Client: The target is a transglycosylase SLT domain-containing protein from Flavobacteriales: MANIKYKLLTFSGLLICGTLYNSTPVEDFCLEGPIERVFIEKEKEEFEKTDLLLEAMIQVESRGKEGSVGDKHLGRPSIGVLQIRPIMVKEVNRILKKRNIKKKYKLDDRYSREKSIEMFYIWKDYYHSEDSEEVIARCWNGGPKGWKRKATEHYWSKVKTELNKLVGRSA

The starting minibinder is: SPRDNIFLLRLILRIMDEIDMPPEERTAAVRLAESKPGADSPYERAFRRVVRAARRVARARAQ

Computed backbone of the complex, before any changes:
């Protein structure tokens, strides 16, 4: 998969920006098949799995409350459903800049459930795309080395408990 | 819906990595994902065509 990037880049880049919106002759016969279906299904399954992890984390971080404010005495409060600190907003914006994407999150976007989840995915997909749920959760809570910090073991234990409840409900 | 919007944004970001999208095209791709009027819209159909094309070429190379 990685070895074919450059050829895909040339073909897909031209399709995204110019031809998709304005094209009249449709190359649908080139764009369909079981492989695309499998890829979309795989991405949807991964999204649904991570969505369950996110719900568990949101329950632990804020009990689902968008208006939640933590660490208010420190001058750099954690805000929203995922208790995002200002440094995480800055980090997500840095990732977007490194990826050449002119999109920026504001500090007040932390009050938005939707924007918080967007920032989580940008962070997670950049640093932890192949990592376990445990590593993801512990690094969210404890920073880049969170997967090996003793303090994040308790955080993961709480997240795992909530995740197990959600899986049982979904089952 | 907000969940669908998040999924579509994540999906285009995944495609960017998979195909190593040219830097100059990335902002436009994000804007397209963010301006999705619905499942049967021309944007949604066009978006799916891009995904299919990228995956087909990636599969052909992986074999």
């Amino acid at each position: 998969m990685a070895n074919i990037k450059y050829k895909l880049l040339t073909f897909s880049g031209l399709l995204i920006c110019g031809t998709l919106y304005n094209s009249t002759p449709v190359e649908d016969f080139c764009l369909e098949g079981p492989i695309e279906r499998v890829f979309i299904e795989k991405e949807k399954e991964e999204f649904e799995k991570t969505d369950l992890l996110l719900e568990a984390m949101i329950q632990v971080e804020s009990r689902g409350k968008e208006g939640s404010v933590g660490d208010k005495h420190l001058g750099r409060p954690s805000i929203g459903v995922l208790q995002i600190r200002p440094i995480m907003v800055k980090e997500v914006n840095r990732i977007l800049k490194k990826r050449n994407i002119k999109k920026k999150y504001k500090l007040d976007d932390r009050y938005s459930r939707e924007k918080s989840i967007e920032m989580f995915y940008i962070w997670k997909d950049y640093y932890h795309s192949e990592d376990s749920e445990e590593v993801i959760a512990r690094c969210w809570n404890g920073g880049p080395k969170g997967w090996k910090r003793k303090a994040t073991e308790h955080y993961w234990s709480k997240v795992k408990t909530e995740l197990n409840k959600l899986v049982g409900r979904s089952a | 819906s907000p969940r669908d919007n998040i999924f579509l944004l994540r999906l285009i970001l995944r495609i960017m990595d998979e195909i190593d999208m040219p830097p100059e095209e990335r902002t436009a791709a994000v804007r397209l994902a963010e301006s999705k009027p619905g499942a049967d819209s021309p944007y949604e159909r066009a978006f799916r065509r891009v995904v299919r094309a990228a995956r087909r070429v990636a599969r052909a190379r992986a074999q």

How does it sit?

Consultant: Its first helix does most of the work. Binder Ile6 and Phe7 lie against target Phe47, while Arg3, Arg10, Arg14 and Asp17 form salt bridges. Helix 2 follows target Arg99 through Lys103, and helix 3 reaches target Glu36, Phe39 and Ile40. All structures and outcomes here are computed predictions, with no measurements behind them.

Client: The first step changes binder Leu13 to Gln and Val57 to Phe. How does recognition change?

Consultant: Leu13 rests against target Arg99 and hydrogen-bonds to it through the backbone; Val57 has no steady partner. Predicted recognition worsens sharply, with no reliable placement. Position 13 may need a nonpolar side chain, though either substitution could be responsible.

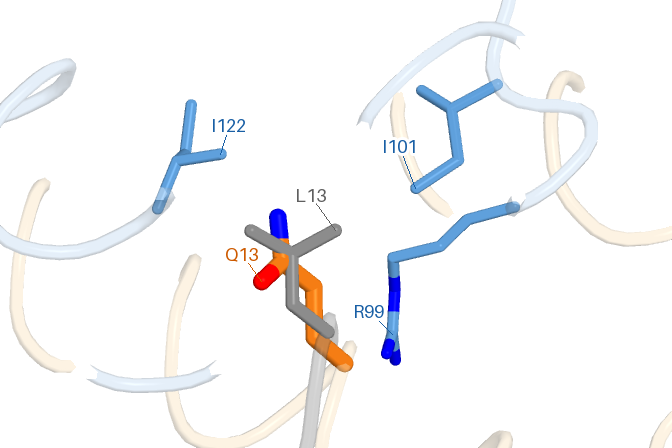
Binder Leu13 to Gln near target Arg99, Ile101 and Ile122, with the old side chain gray, the new orange and target residues blue. Each close-up shows one of several predicted models, with close polar atoms joined by dashes; the text counts only contacts that most of the models share.

Client: How do Phe7 to Leu, Leu13 to Arg and Arg59 to Gln change affinity?

Consultant: Phe7 touches target Lys44 and Phe47, Leu13 meets target Arg99, and Arg59 is free. Predicted affinity falls steeply, and no dependable complex emerges. Arg13 may repel target Arg99, and the lost ring could also matter.

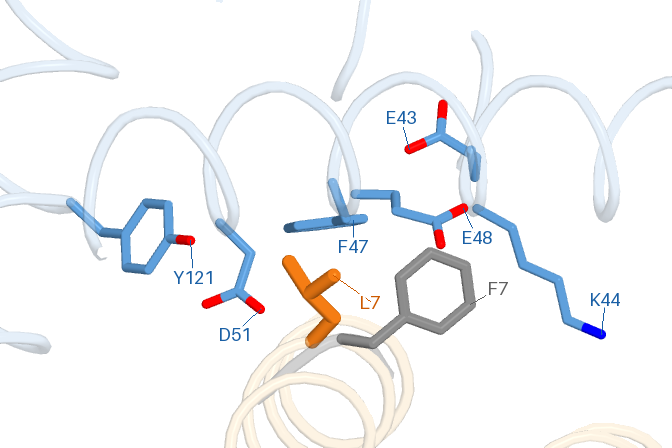
Phe7 to Leu near target Lys44, Phe47 and Tyr121.

Client: Do Ile6 to Leu, Leu13 to Ile and Asp17 to Glu raise binding?

Consultant: Ile6 contacts target Phe47, Glu114, Ile117 and Tyr121; the others engage target Arg99. Modelled binding drops greatly. The binder shifts, and Glu17 keeps the salt bridge, but positions 3 and 6 lose target Phe47. With the chemistry conserved, shape seems to matter.

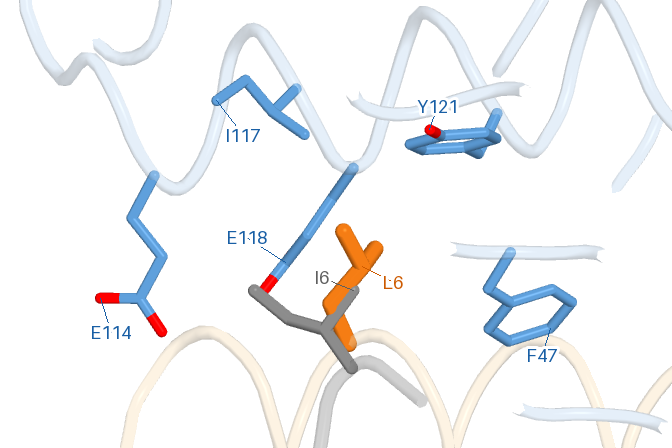
Ile6 to Leu near target Phe47, Ile117 and Tyr121.

Client: Do Pro37 to Ser and Arg55 to Lys make a better binder?

Consultant: Pro37 is a loop residue without partners; Arg55 touches target Glu36 and Phe39. Yes, predicted binding improves, and this becomes the parent, the design later steps build on. Ser37 stays free, Lys55 meets target Leu15 and Phe29, and binder Ile15 gains target Phe11. The shifted seating may help, but neither substitution is isolated.

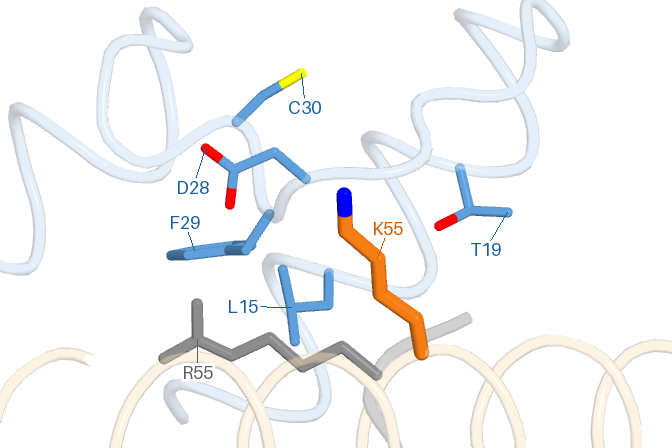
Arg55 to Lys near target Leu15 and Phe29, with the old binder overlaid on the new pose.

Client: Is the variant with Arg10 to Leu and Glu18 to Ala worse than the parent?

Consultant: Arg10 bridges to target Glu46 and Asp125 and touches Phe47 and Tyr121; Glu18 hydrogen-bonds to target Ser12. Yes, it is predicted to be worse. Leu10 keeps the aromatic contacts, while Ala18 disengages. Lost polar bonds may explain it, although binder Arg14 picks up target Asp125.

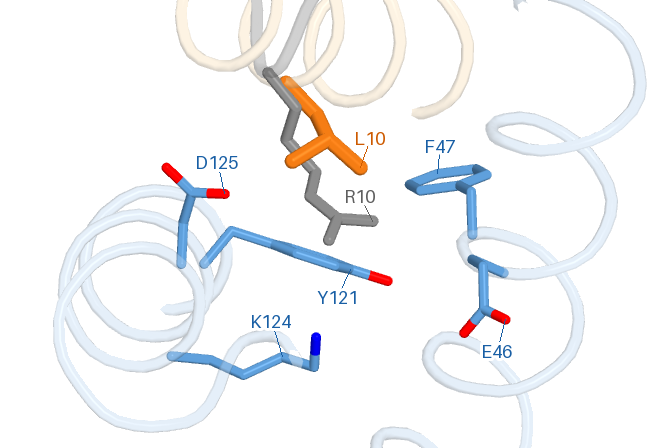
Arg10 to Leu near target Glu46, Tyr121 and Asp125.

Client: Do Asp17 to Gly, Glu34 to Arg and Lys55 to Arg reduce affinity?

Consultant: Asp17 and Glu34 pair with target Arg99 and Lys103; Lys55 touches target Leu15 and Phe29. Yes, computed affinity decreases greatly, leaving the placement uncertain. The starting design accommodates Arg55, so suspicion falls on the lost acids and on glycine loosening the helix.

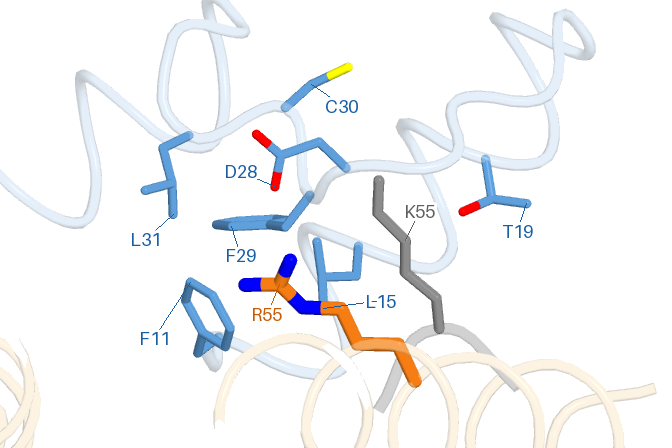
Lys55 to Arg near target Leu15 and Phe29, overlaid on the parent's pose.

Client: How do Arg3 to Ile, Ile6 to Met and Phe7 to Tyr alter recognition?

Consultant: All three touch target Phe47, and Arg3 bridges to target Asp51. Predicted recognition is far worse. Tyr7 hydrogen-bonds to that aspartate, but Ile3 loses contact and Met6 leaves target Phe47, losses that probably outweigh the new bond.

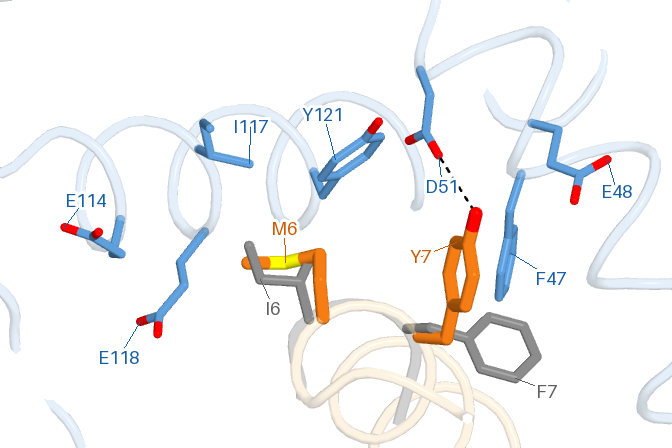
Ile6 to Met and Phe7 to Tyr near target Phe47, Asp51 and Tyr121.

Client: What do Glu34 to Val and Lys55 to Ile do to affinity?

Consultant: Glu34 pairs with target Lys103; Lys55 lies against target Leu15 and Phe29. Expected affinity is much lower, with no convincing pose. Losing the salt bridge may hurt, as may putting beta-branched residues into helices.

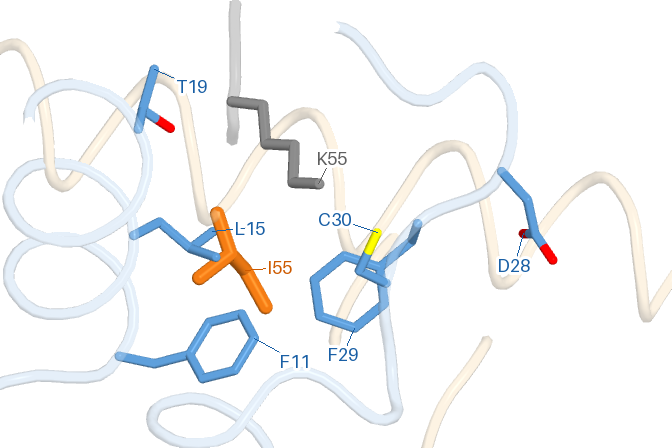
Lys55 to Ile near target Leu15 and Phe29, overlaid on the parent's pose.

Client: Tell me whether Pro23 to Ala, Ala33 to Leu and Lys36 to Pro raise binding.

Consultant: Only Pro23 has a steady partner, target Asn100. They do raise predicted binding, giving a new parent. Ala23 keeps that contact, Leu33 grazes target Lys103, and Pro36 is free. The benefit may be indirect: the binder resettles, bringing Leu11 onto target Ile40 and Leu13 onto target Ile101 and Ile122.

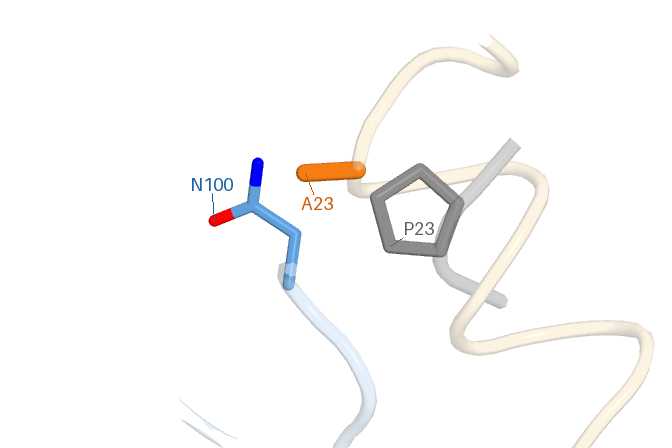
Pro23 to Ala beside target Asn100.

Client: Do Arg26 to Gln and Leu33 to Asp improve the binder?

Consultant: Arg26 hydrogen-bonds to target Arg99's backbone and touches Asn100; Leu33 brushes target Lys103. No, it is predicted to be far worse, without a trustworthy pose. Glutamine may be too short to reach that backbone.

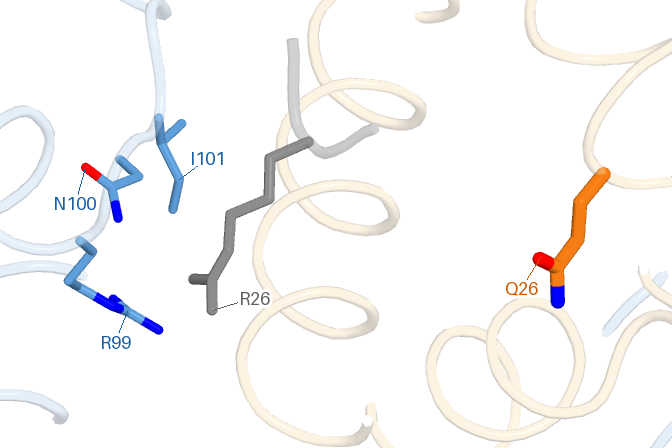
Arg26 to Gln near target Arg99 and Asn100, overlaid on the parent's pose.

Client: Is binding worse with Ile6 to Trp, Phe7 to Met, Leu33 to Glu and Glu44 to Phe?

Consultant: Ile6 and Phe7 cover target Phe47, Leu33 skims target Lys103, and Glu44 meets target Pro25. Yes, modelled binding is much worse, and its geometry unresolved. Tryptophan may crowd the hydrophobic patch, but four substitutions obscure the cause.

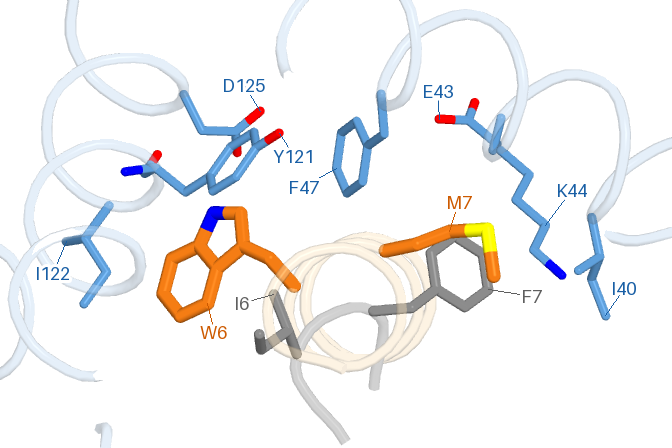
Ile6 to Trp and Phe7 to Met near target Phe47 and Tyr121.

Client: Do Leu9 to His and the binder's own Phe47 to Trp reduce affinity?

Consultant: Leu9 touches target Glu118; binder Phe47 sits against target Pro25, Val26 and Phe29. Yes, predicted affinity falls heavily. No clear pose remains, so added polarity or bulk is only a guess at the reason.

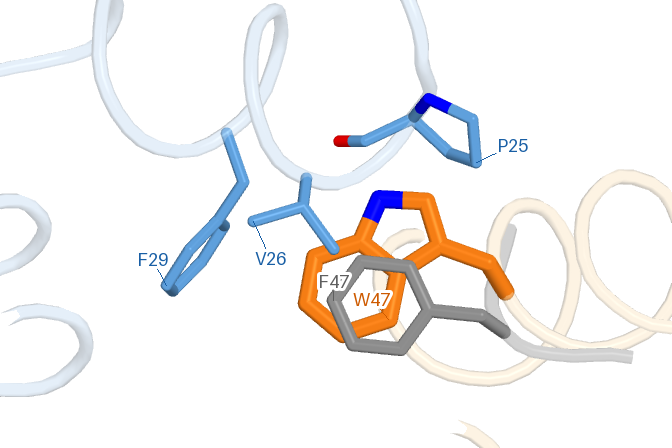
Binder Phe47 to Trp near target Pro25, Val26 and Phe29, overlaid on the parent's pose.

Client: How does recognition respond to Leu13 to Met, Leu33 to Ala and Glu44 to Asp?

Consultant: Leu13 engages target Arg99, Ile101 and Ile122, Leu33 grazes target Lys103, and Glu44 touches target Pro25. Predicted recognition worsens greatly. Met13 keeps target Arg99 and Ile122, while Ala33 and Asp44 lose contact and the binder shifts. Shortening those two may unsettle the fit.

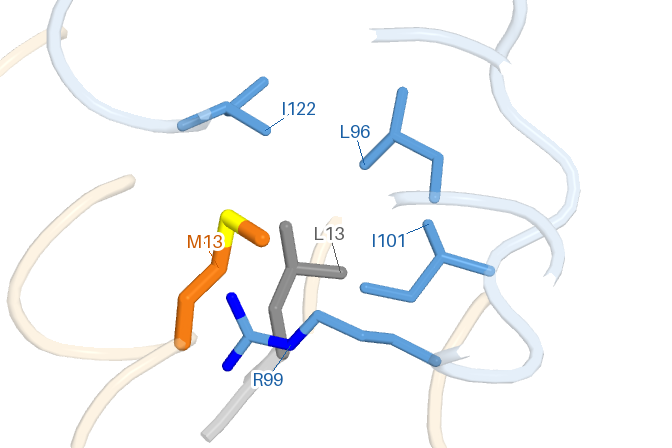
Leu13 to Met near target Leu96, Arg99, Ile101 and Ile122.

Client: How do Arg10 to Ile, Leu13 to Met, Leu32 to Tyr and Ser41 to Thr change affinity?

Consultant: Arg10 bridges to target Glu46 and Asp125 but sits near the positive Lys124. Leu13 engages target Arg99, Ile101 and Ile122; the other two are free. Predicted affinity rises, making this the parent. Ile10 meets target Tyr121, Ile122 and Asp125, Met13 reaches target Leu96, Tyr32 finds target Pro25, and Thr41 stays free. Binder Arg3 also gains a bridge to target Glu55. New hydrophobic packing may help, but Met13 appears in a losing variant too, so the credit belongs to the combination.

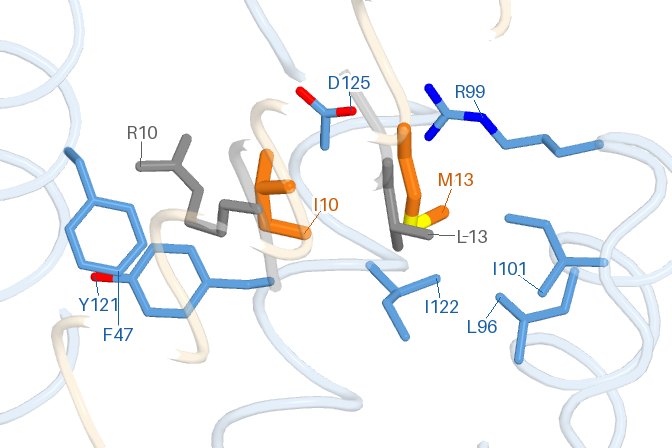
Arg10 to Ile and Leu13 to Met near target Leu96, Tyr121 and Ile122.

Client: Do Leu8 to Lys, Arg26 to His, Glu34 to Trp and binder Phe47 to Ile raise binding?

Consultant: Leu8 and Phe47 share target Pro25 and Phe29; Arg26 and Glu34 hold target Arg99 and Lys103. No, computed binding drops sharply, with no credible placement. Both hydrophobic packing and polar anchoring probably suffer.

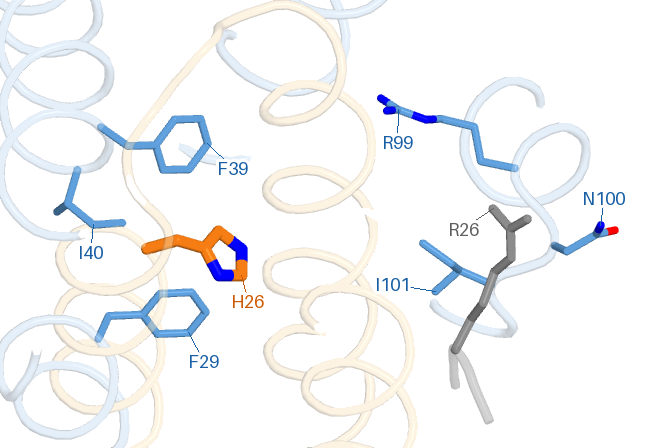
Arg26 to His near target Arg99, Asn100 and Ile101, overlaid on the parent's pose.

Client: Do Met16 to Ile and Val30 to Tyr make a better binder?

Consultant: Both touch target Ile101, Met16 only lightly. No, the prediction is far worse. Tyr30 keeps the contact, Ile16 loses it, and binder Leu8 and Met13 leave target Val26 and Leu96. The bulky ring may be displacing the binder.

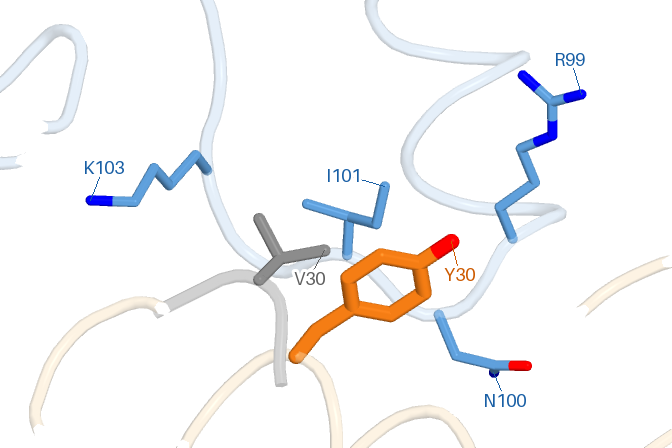
Val30 to Tyr near target Ile101 and Lys103.

Client: Which design comes out best?

Consultant: The one carrying Ile10, Met13, Ala23, Tyr32, Leu33, Pro36, Ser37, Thr41 and Lys55. Its interface is confidently modelled, and it is predicted to bind far better than the start: SPRDNIFLLILIMRIMDEIDMPAEERTAAVRYLESPSGADTPYERAFRRVVRAAKRVARARAQ

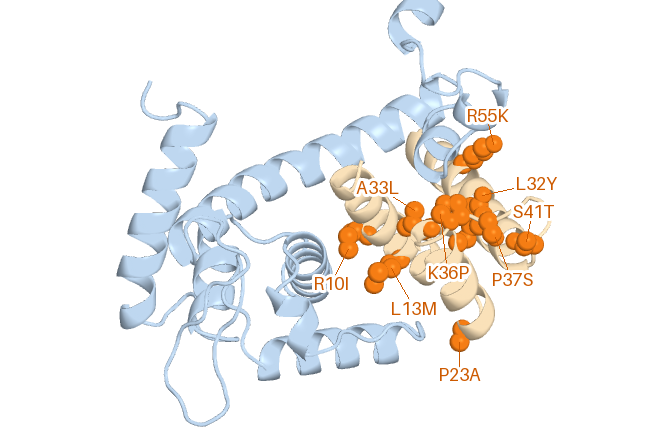
The final complex, target pale blue and binder pale orange, with side chains that differ from the start as orange spheres.

Client: What does this target want from a binder?

Consultant: The predictions favor a hydrophobic first helix: Ile6 and Phe7 against target Phe47, Ile10 against target Tyr121, and leucine or methionine at 13 beside target Ile101. Binder Leu8 and Phe47 cover a second patch at target Pro25 and Phe29. Charged residues frame this packing, with binder Arg3, Asp17 and Glu34 pairing with target Asp51, Arg99 and Lys103, and binder Arg26 reaching the target backbone.

They disfavor reshaping positions 6 and 7, polar residues at 8, 9 or 13, bulk at 30, and removing those charged anchors. Since every step combines substitutions, each single-position preference remains an inference.